Design review of an antibody Fv against a STAS domain-containing protein

The target was a STAS domain-containing protein, possibly a single domain of it, with this sequence: MTADAGLPILRLGDILISGLLSDLDDTTALRFTDELTTRISDESIRGVILDISRLEIIDSFVARVLMQLAATGRLLGARMIVAGMRPAVAITLSELGLRLTGVQTALNAEQAMELLGWRRPAEAAEEAPHAS

Its site was a mostly helical surface bordered by loops. The starting Fv had this sequence: VH: EVQLQESGPSLVKPSQTLSLTCSVTGDSTKKKSWSWIRKFPGNKLEYMGYISRSGGTLYHPSLKSRISITRDTSKNQHYLQLSSVTTEDTATYYCANLTLSYWGEGTLVTVSA VL: DIVLTQSPATLSVTPGDSVSLSCRASQSAFVFLHWYQQKSHESPRLLIKYVMLLESGIPSRFSGSGSGTDFTLSINSVETEDFGMYFCQQTQNFPRTFGGGTKLEIK

Computed backbone of the complex, before any changes:
């Protein structure tokens, strides 16, 4: 089990990255929300990436948890990016009347990192010394 | 551990500006989002507003024309100003973090002629 | 605004009794409902987050349940240190609002 019996939350500098899975039960979703909110509040975090690329379907409980987590992150002053949203999930959110107000979306976690201005060390090294 | 302490005058005259300071110790290297809450006589709690770590603010609609929350990160302090006070602003004022898991000790402010 | 109504306003009990405190919301707060305790001459203390998650250091005799508009804080076998005020608070909508409180007092 991960710490706090929730989904892993990785920190890269001042960015937090975590993901949601399709089989997330209600209690685990609430613990995830609590842990992520606490980390955003207590650490100097400027951006949060929620990778939902493994989320194939979404029920109304998880959808509302996601919406509130995004709103809470914005209140705490962090940029919130949702990455990897599948078409079926986007359709379900629309049908539930849920809007990701104040939240950016990205195709994947890599694009989300780029939107936050972070670059992979290997990519930075390849670009810096160029003699072609 | 993070500790919060409110300070300021305990007596303010009607029409004056109430000014309070919240001093933060125990985690002075990190910026956080900070809230102000007040408790009226009769045990009514009101969430007044917050300041985010980026400096943005959000205020209770009933206070929006009179409230200002600001900060000085170099002193690890944040401030509440409430203008044009009346006796109805008499309350115990608390500072807290945004998730309200840490609260200051509270300071009673009486508005009286 | 979401108005939170707590009942009863006062609950008189003997230590060892088990009690339930009610918080009802004027519109859905979903699961974004939290509970605080405030003893005399102390600051409020967070007890329960998100209806049911105990804050670190809170005794297991406290528990919470509910969703939507009806929420309950339960104390199994009240101890003398449990007397004081209890408030619910919602974070579903801004402004964030508190209930009017329930006073738990010794009978």
């Amino acid at each position: 089990m991960t710490a706090d019996a929730g989904l892993p939350i990785l920190r890269l500098g001042d960015i937090l990255i975590s993901g949601l899975l399709s089989d997330l039960d209600d209690t685990t979703a609430l613990r995830f929300t609590d842990e992520l909110t606490t980390r955003i509040s207590d650490e100097s975090i400027r951006g949060v990436i929620l990778d939902i690329s493994r989320l194939e379907i979404i029920d109304s409980f998880v959808a509302r948890v996601l919406m509130q987590l995004a709103a809470t992150g914005r209140l705490l002053g962090a940029r919130m990016i949702v990455a990897g949203m599948r078409p079926a999930v986007a359709i379900t959110l629309s049908e539930l009347g849920l809007r990701l107000t104040g939240v950016q979306t990205a195709l994947n976690a890599e694009q989300a990192m780029e939107l936050l201005g972070w670059r992979r060390p290997a990519e930075a090294a390849e670009e810096a010394p160029h003699a072609s | 551990e993070v500790q919060l302490q409110e300070s300021g005058p305990s007596l303010v005259k009607p029409s004056q500006t109430l000014s309070l300071t919240c001093s933060v110790t125990g985690d002075s290297t990190k910026k956080k989002s900070w809230s102000w809450i007040r408790k009226f006589p009769g045990n009514k709690l009101e969430y007044m507003g917050y300041i985010s770590r980026s400096g943005g603010t959000l205020y209770h609609p009933s206070l929006k024309s009179r409230i200002s929350i600001t900060r000085d990160t170099s002193k690890n302090q944040h401030y509440l100003q409430l203008s044009s006070v009346t006796t109805e602003d008499t309350a115990t004022y608390y500072c807290a973090n945004l998730t309200l898991s840490y609260w200051g000790e509270g300071t009673l402010v009486t508005v009286s002629a | 605004d979401i108005v939170l109504t707590q009942s009863p306003a006062t609950l008189s009990v003997t230590p060892g009794d088990s009690v339930s405190l009610s918080c009802r919301a004027s519109q859905s707060a979903f699961v974004f409902l939290h509970w605080y305790q405030q003893k005399s001459h102390e600051s409020p203390r967070l007890l329960i987050k998100y209806v049911m998650l105990l804050e670190s250091g809170i005794p297991s005799r406290f528990s919470g349940s509910g969703s939507g508009t009806d929420f309950t804080l339960s104390i199994n076998s009240v101890e003398t240190e449990d007397f004081g005020m209890y408030f619910c608070q919602q974070t579903q909508n801004f402004p964030r609002t508190f209930g009017g409180g329930t006073k738990l007092e010794i009978k």

Binder residues are marked HC (heavy chain) or LC (light chain) and numbered sequentially along each chain; unmarked residues are the target's. At the start, the LC lay against helical residues from Thr27 to Asp34 and from Phe61 to Gln68, while the HC met the stretches around Asp42 and Leu76. All structures and binding outcomes here were computed, not measured.

The first design combined HC S33Q and LC Y50V. The serine had hydrogen-bonded to the Leu76 backbone, and the tyrosine had rested against Leu30 and Asp34. The pair left the Fv a far weaker predicted binder and was dropped. No reliable complex emerged, so crowding by glutamine and loss of the aromatic ring both remained possible causes.

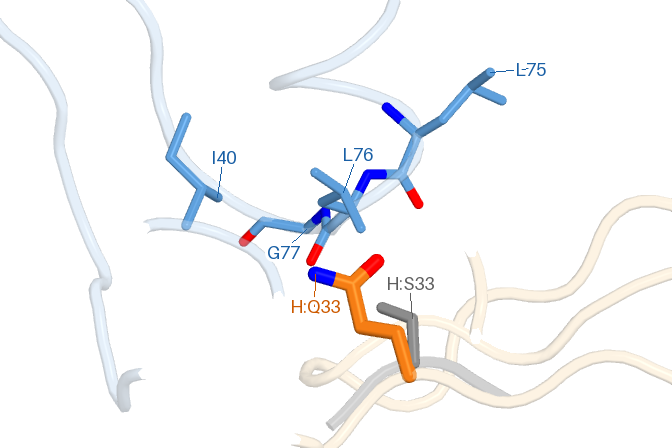
HC S33Q laid onto the parent's pose near Ile40, Leu75, Leu76 and Gly77, with the old side chain gray, the new one orange and target residues blue. The close-ups each come from a single predicted structure, whose polar contacts are dashed; the text goes by what most predictions agree on, which may be fewer bonds.

LC V31Y altered a valine that touched Leu30 and Phe61. The modelled grip stayed much as it was, and the parent sequence stood. Tyrosine met the same residues, so its extra bulk apparently added little.

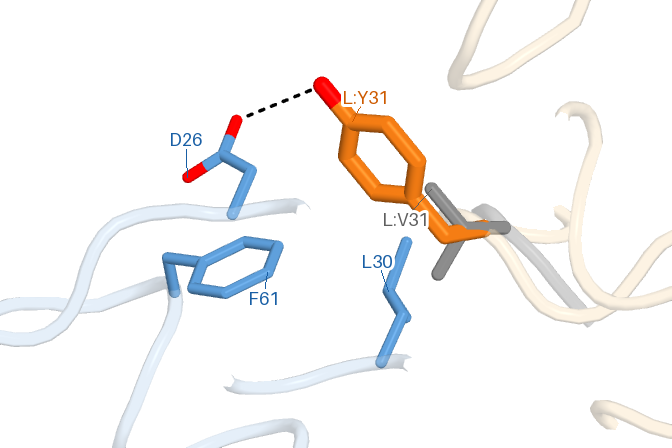
LC V31Y with Asp26, Leu30 and Phe61.

HC S54D replaced a serine that grazed Gly77. Predicted affinity stayed about the same, and the change was not kept. Aspartate made no lasting target contact, suggesting that the original one mattered little.

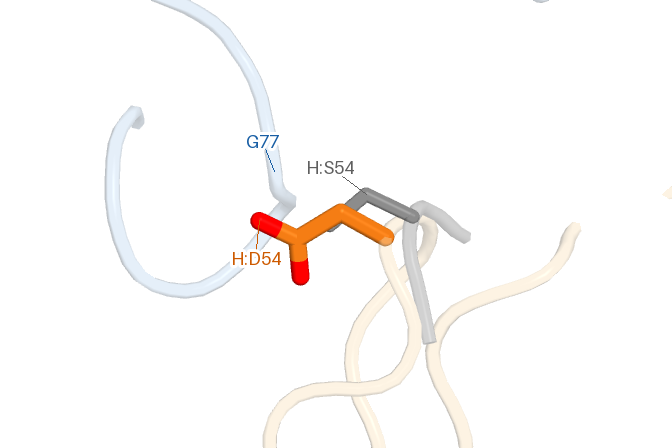
HC S54D with Gly77.

HC K32R and HC S52N came together. The lysine had leaned on Asp42, and the serine had only skimmed Leu75, Leu76 and Gly77. These changes made the Fv a stronger predicted binder, and both entered the parent sequence. Arginine added a salt bridge to Asp42, while asparagine hydrogen-bonded to the Leu75 backbone and packed against Leu76. From this design alone, either could have explained the gain.

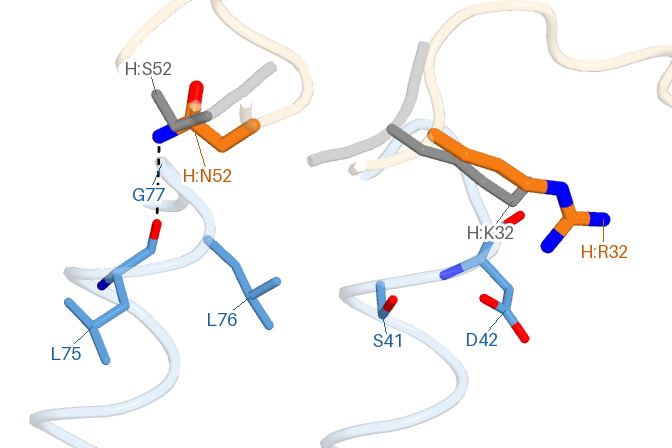
HC K32R and HC S52N with Ser41, Asp42, Leu75, Leu76 and Gly77.

LC F30M and LC Q92Y altered a phenylalanine seated on Phe61, Arg64 and Val65 and a glutamine that brushed Gln68. The computed grip loosened greatly, and neither change was kept. The Fv could not be placed with confidence. Trading a flat ring for a flexible chain may have cost packing, or the tyrosine may not have fitted.

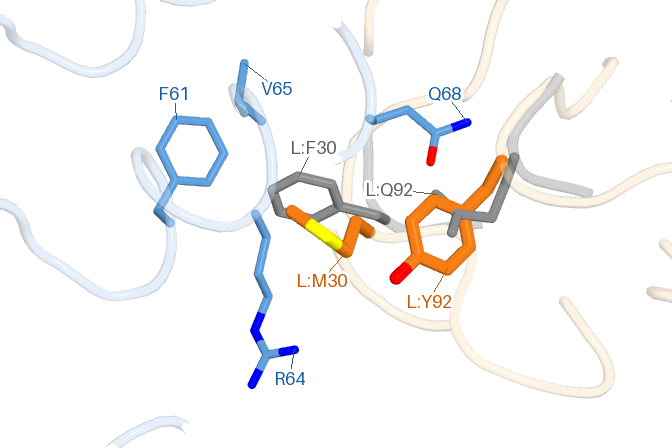
LC F30M and LC Q92Y with Phe61, Arg64, Val65 and Gln68.

Another design paired HC S54T, at the serine beside Gly77, with LC L53Q, at a leucine lying against Leu30 and Arg31. Predicted affinity fell sharply, and the parent sequence stood. There was no dependable pose to inspect. A polar amide might have suited the leucine's contacts poorly, but the branched threonine could also have been responsible.

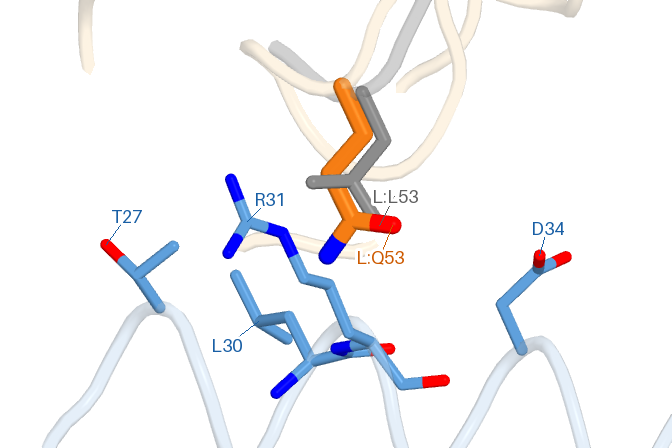
LC L53Q with Thr27, Leu30, Arg31 and Asp34.

HC S54E, made alone, replaced that same serine at the edge of Gly77. It left the Fv a weaker predicted binder and was discarded. Glutamate still only grazed Gly77, and HC Asn52 lost its hydrogen bond to Leu75. Since aspartate had been tolerated, the longer side chain disturbing the loop seemed a likelier cause than charge alone.

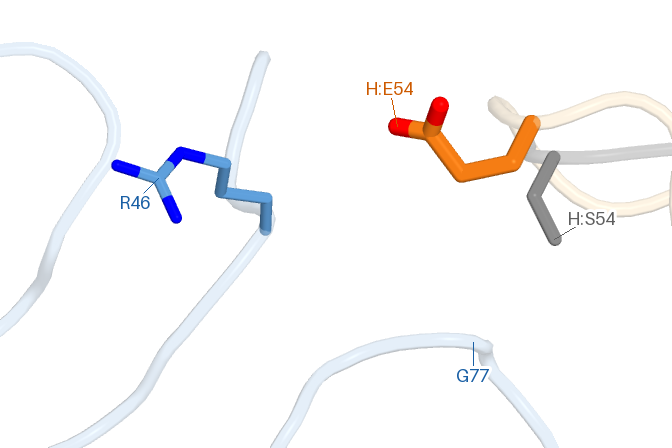
HC S54E with Arg46 and Gly77.

HC K31R altered a lysine with no stable target contact. The modelled grip was essentially unchanged, so lysine stayed. Arginine brushed Ser44, HC Arg53 shifted its packing from Ser44 to Gly77, and HC Tyr50 lost its hydrogen bond to Leu75. The rearrangement appeared to bring no net benefit.

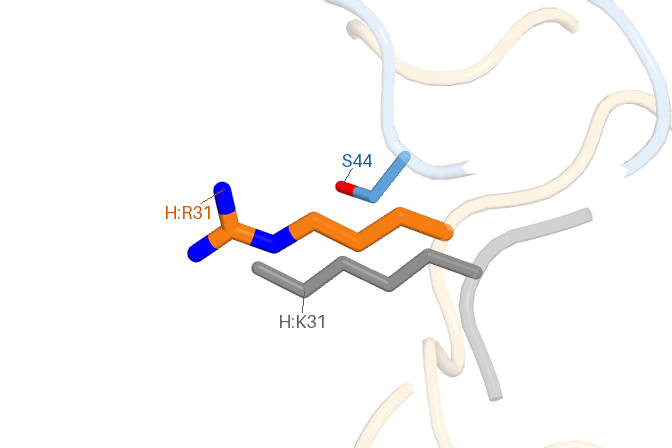
HC K31R with Ser44.

LC V51A trimmed a valine that did not steadily touch the target. Predicted affinity held about level, and the change was set aside. Alanine made no steady contact either. Packing lapsed between HC Arg53 and Ser44 and between LC Tyr50 and Thr33, apparently at little cost.

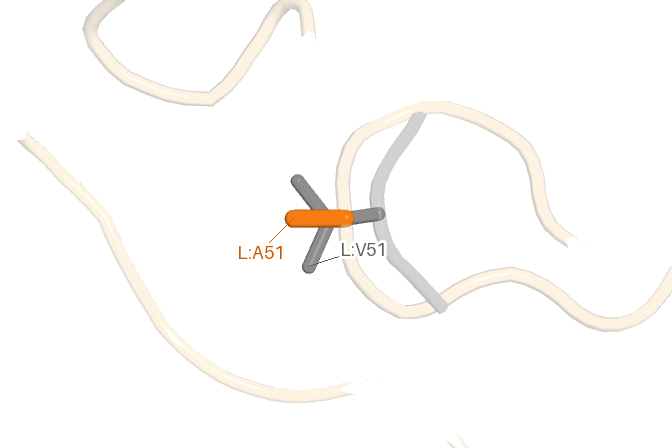
LC V51A, with no target residue close enough to draw.

HC R32K put lysine back in place of the arginine salt-bridged to Asp42. It left the Fv an about equally good predicted binder, and the parent sequence retained arginine. Lysine only skimmed Ser41, and both the salt bridge and the HC Tyr50 bond to Leu75 disappeared. Because this design differed from the start only by HC S52N, that change probably supplied most of the earlier gain.

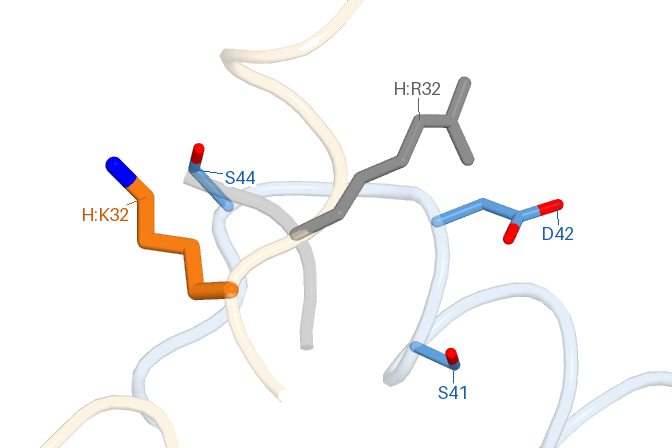
HC R32K with Ser41, Asp42 and Ser44.

HC R53H altered an arginine that lay against Ser44 and hydrogen-bonded to the Ile45 backbone. The computed grip tightened greatly, and histidine joined the parent sequence. It preserved those contacts, packed against Gly77 and bonded to the Leu76 backbone. Elsewhere, HC Leu98 gained packing on Ser41, and LC Gln92 a hydrogen bond to Gln68. The compact ring, able to donate and accept hydrogen bonds, probably bridged the two stretches of target backbone better than a long, flexible arginine.

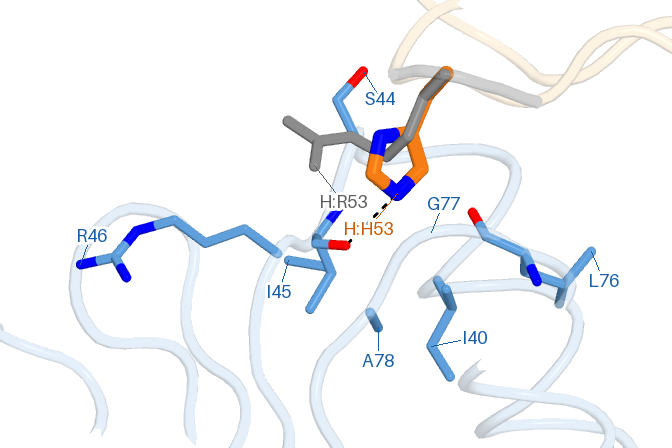
HC R53H with Ser44, Ile45, Leu76, Gly77 and their neighbours.

HC K31S was combined with LC F30Y. The lysine by then bonded to Ser44 through its backbone, and the phenylalanine still covered Phe61, Arg64 and Val65. Predicted affinity dropped steeply, and both changes were rejected. Serine preserved the backbone bond, whereas tyrosine hydrogen-bonded to and packed on Arg64 but left Phe61 and Val65. HC His53 traded packing on Gly77 for Ile45, and LC Gln92 lost a hydrogen bond to Gln68. The hydroxyl may have drawn the ring off its hydrophobic patch, though neither change was tested alone.

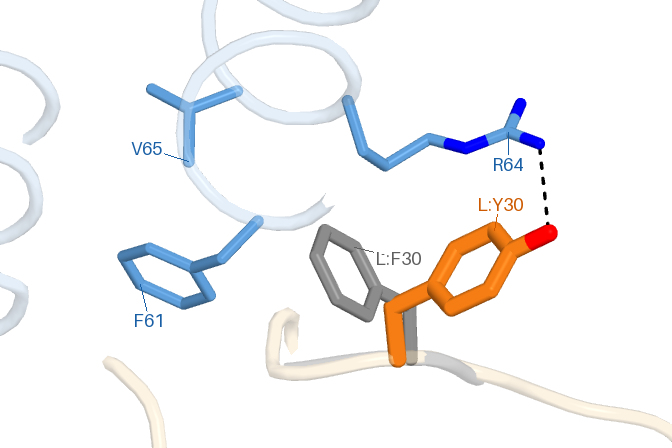
LC F30Y with Phe61, Arg64 and Val65.

HC L98F enlarged a leucine that touched Ser41 and Leu76. It left the Fv a stronger predicted binder and was carried forward. Phenylalanine held both contacts and also reached Thr37 and Thr72, although HC His53 came off Gly77. The broader ring likely filled the space between the helices more completely.

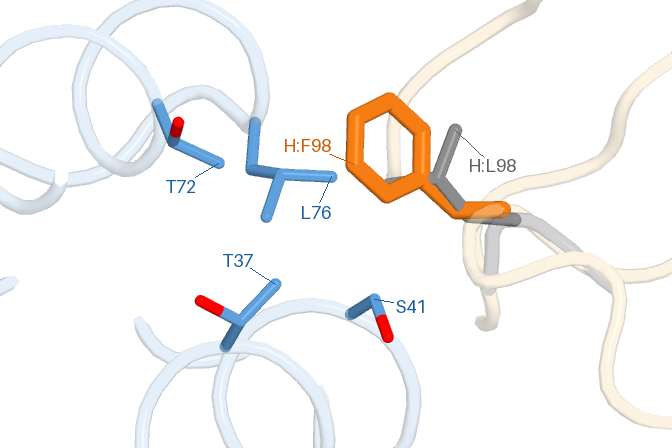
HC L98F with Thr37, Ser41, Thr72 and Leu76.

HC T99L altered a threonine in faint contact with Thr37, Thr38 and Ser41. The modelled grip remained about as it was, and threonine stayed. Leucine packed against those residues, but HC Phe98 lost Thr37 and Thr72, and HC Ser33 lost its packing on Ser41. The gains and losses seemed to cancel.

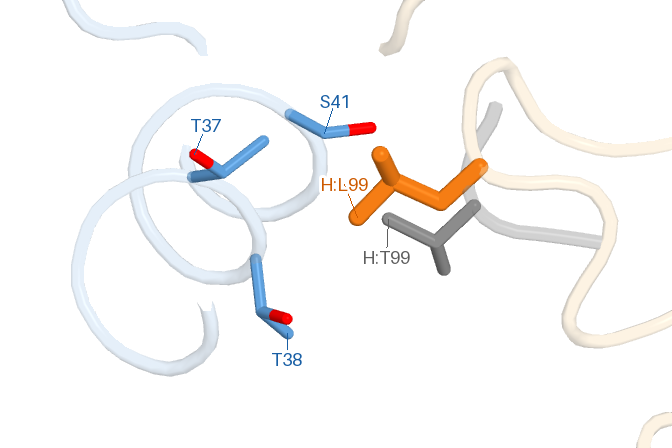
HC T99L with Thr37, Thr38 and Ser41.

HC N52T replaced the asparagine that bonded to the Leu75 backbone and rested on Leu76. Predicted affinity barely moved, and the parent sequence kept asparagine. Threonine still packed on Leu76 but lacked the bond, and the bonds from HC Lys31 to Ser44 and HC His53 to Leu76 also went. Packing on Leu76 may therefore have mattered more here than hydrogen bonding.

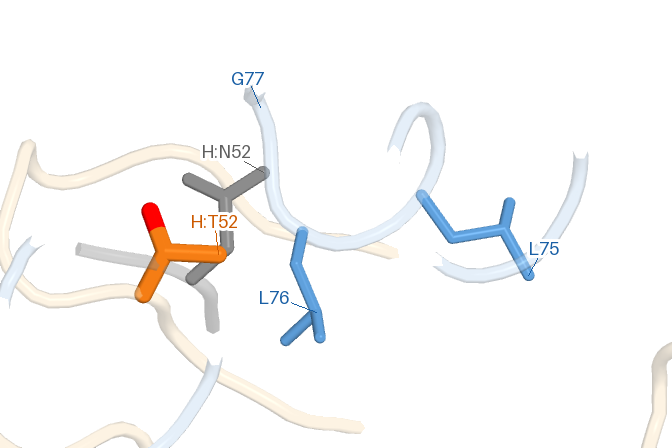
HC N52T with Leu75, Leu76 and Gly77.

The best design carried HC K32R, HC S52N, HC R53H and HC L98F, with the LC unchanged. Its interface was modelled with confidence, and it was predicted to bind far better than the start. Its sequence was: VH: EVQLQESGPSLVKPSQTLSLTCSVTGDSTKKRSWSWIRKFPGNKLEYMGYINHSGGTLYHPSLKSRISITRDTSKNQHYLQLSSVTTEDTATYYCANFTLSYWGEGTLVTVSA VL: DIVLTQSPATLSVTPGDSVSLSCRASQSAFVFLHWYQQKSHESPRLLIKYVMLLESGIPSRFSGSGSGTDFTLSINSVETEDFGMYFCQQTQNFPRTFGGGTKLEIK

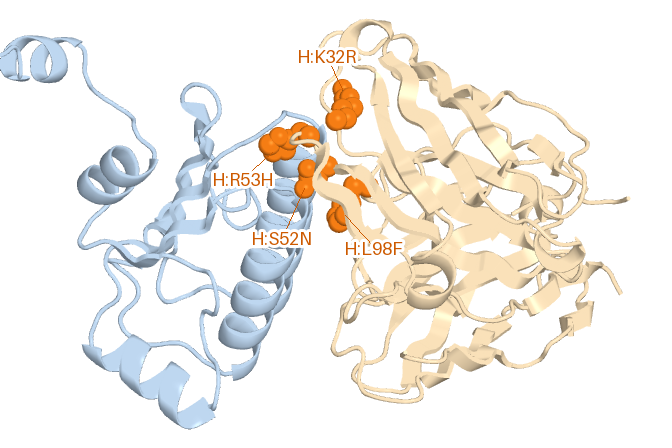
The whole final complex, with the target pale blue, the binder pale orange and side chains differing from the start as orange spheres.

Overall, the predictions favored a close HC fit around Ser41 to Ile45 and Leu75 to Gly77. The clearest preferences were HC His53, a compact polar ring bonding to target backbone, and HC Phe98, an aromatic ring reaching Thr37 and Thr72. HC position 52 suited a small polar residue that packed on Leu76, either asparagine or threonine. The HC Arg32 salt bridge appeared dispensable, added bulk at HC 99 or LC 31 brought no clear gain, and glutamate at HC 54 was disfavored.

The predictions also favored keeping LC Phe30 on Phe61 and Val65, LC Tyr50 and LC Leu53 around Leu30, LC Gln92 at Gln68, and a small serine at HC 33. That evidence came only from paired changes, but every design that made LC Phe30, LC Tyr50 or LC Leu53 more polar, or removed one of the rings, was predicted to bind far worse.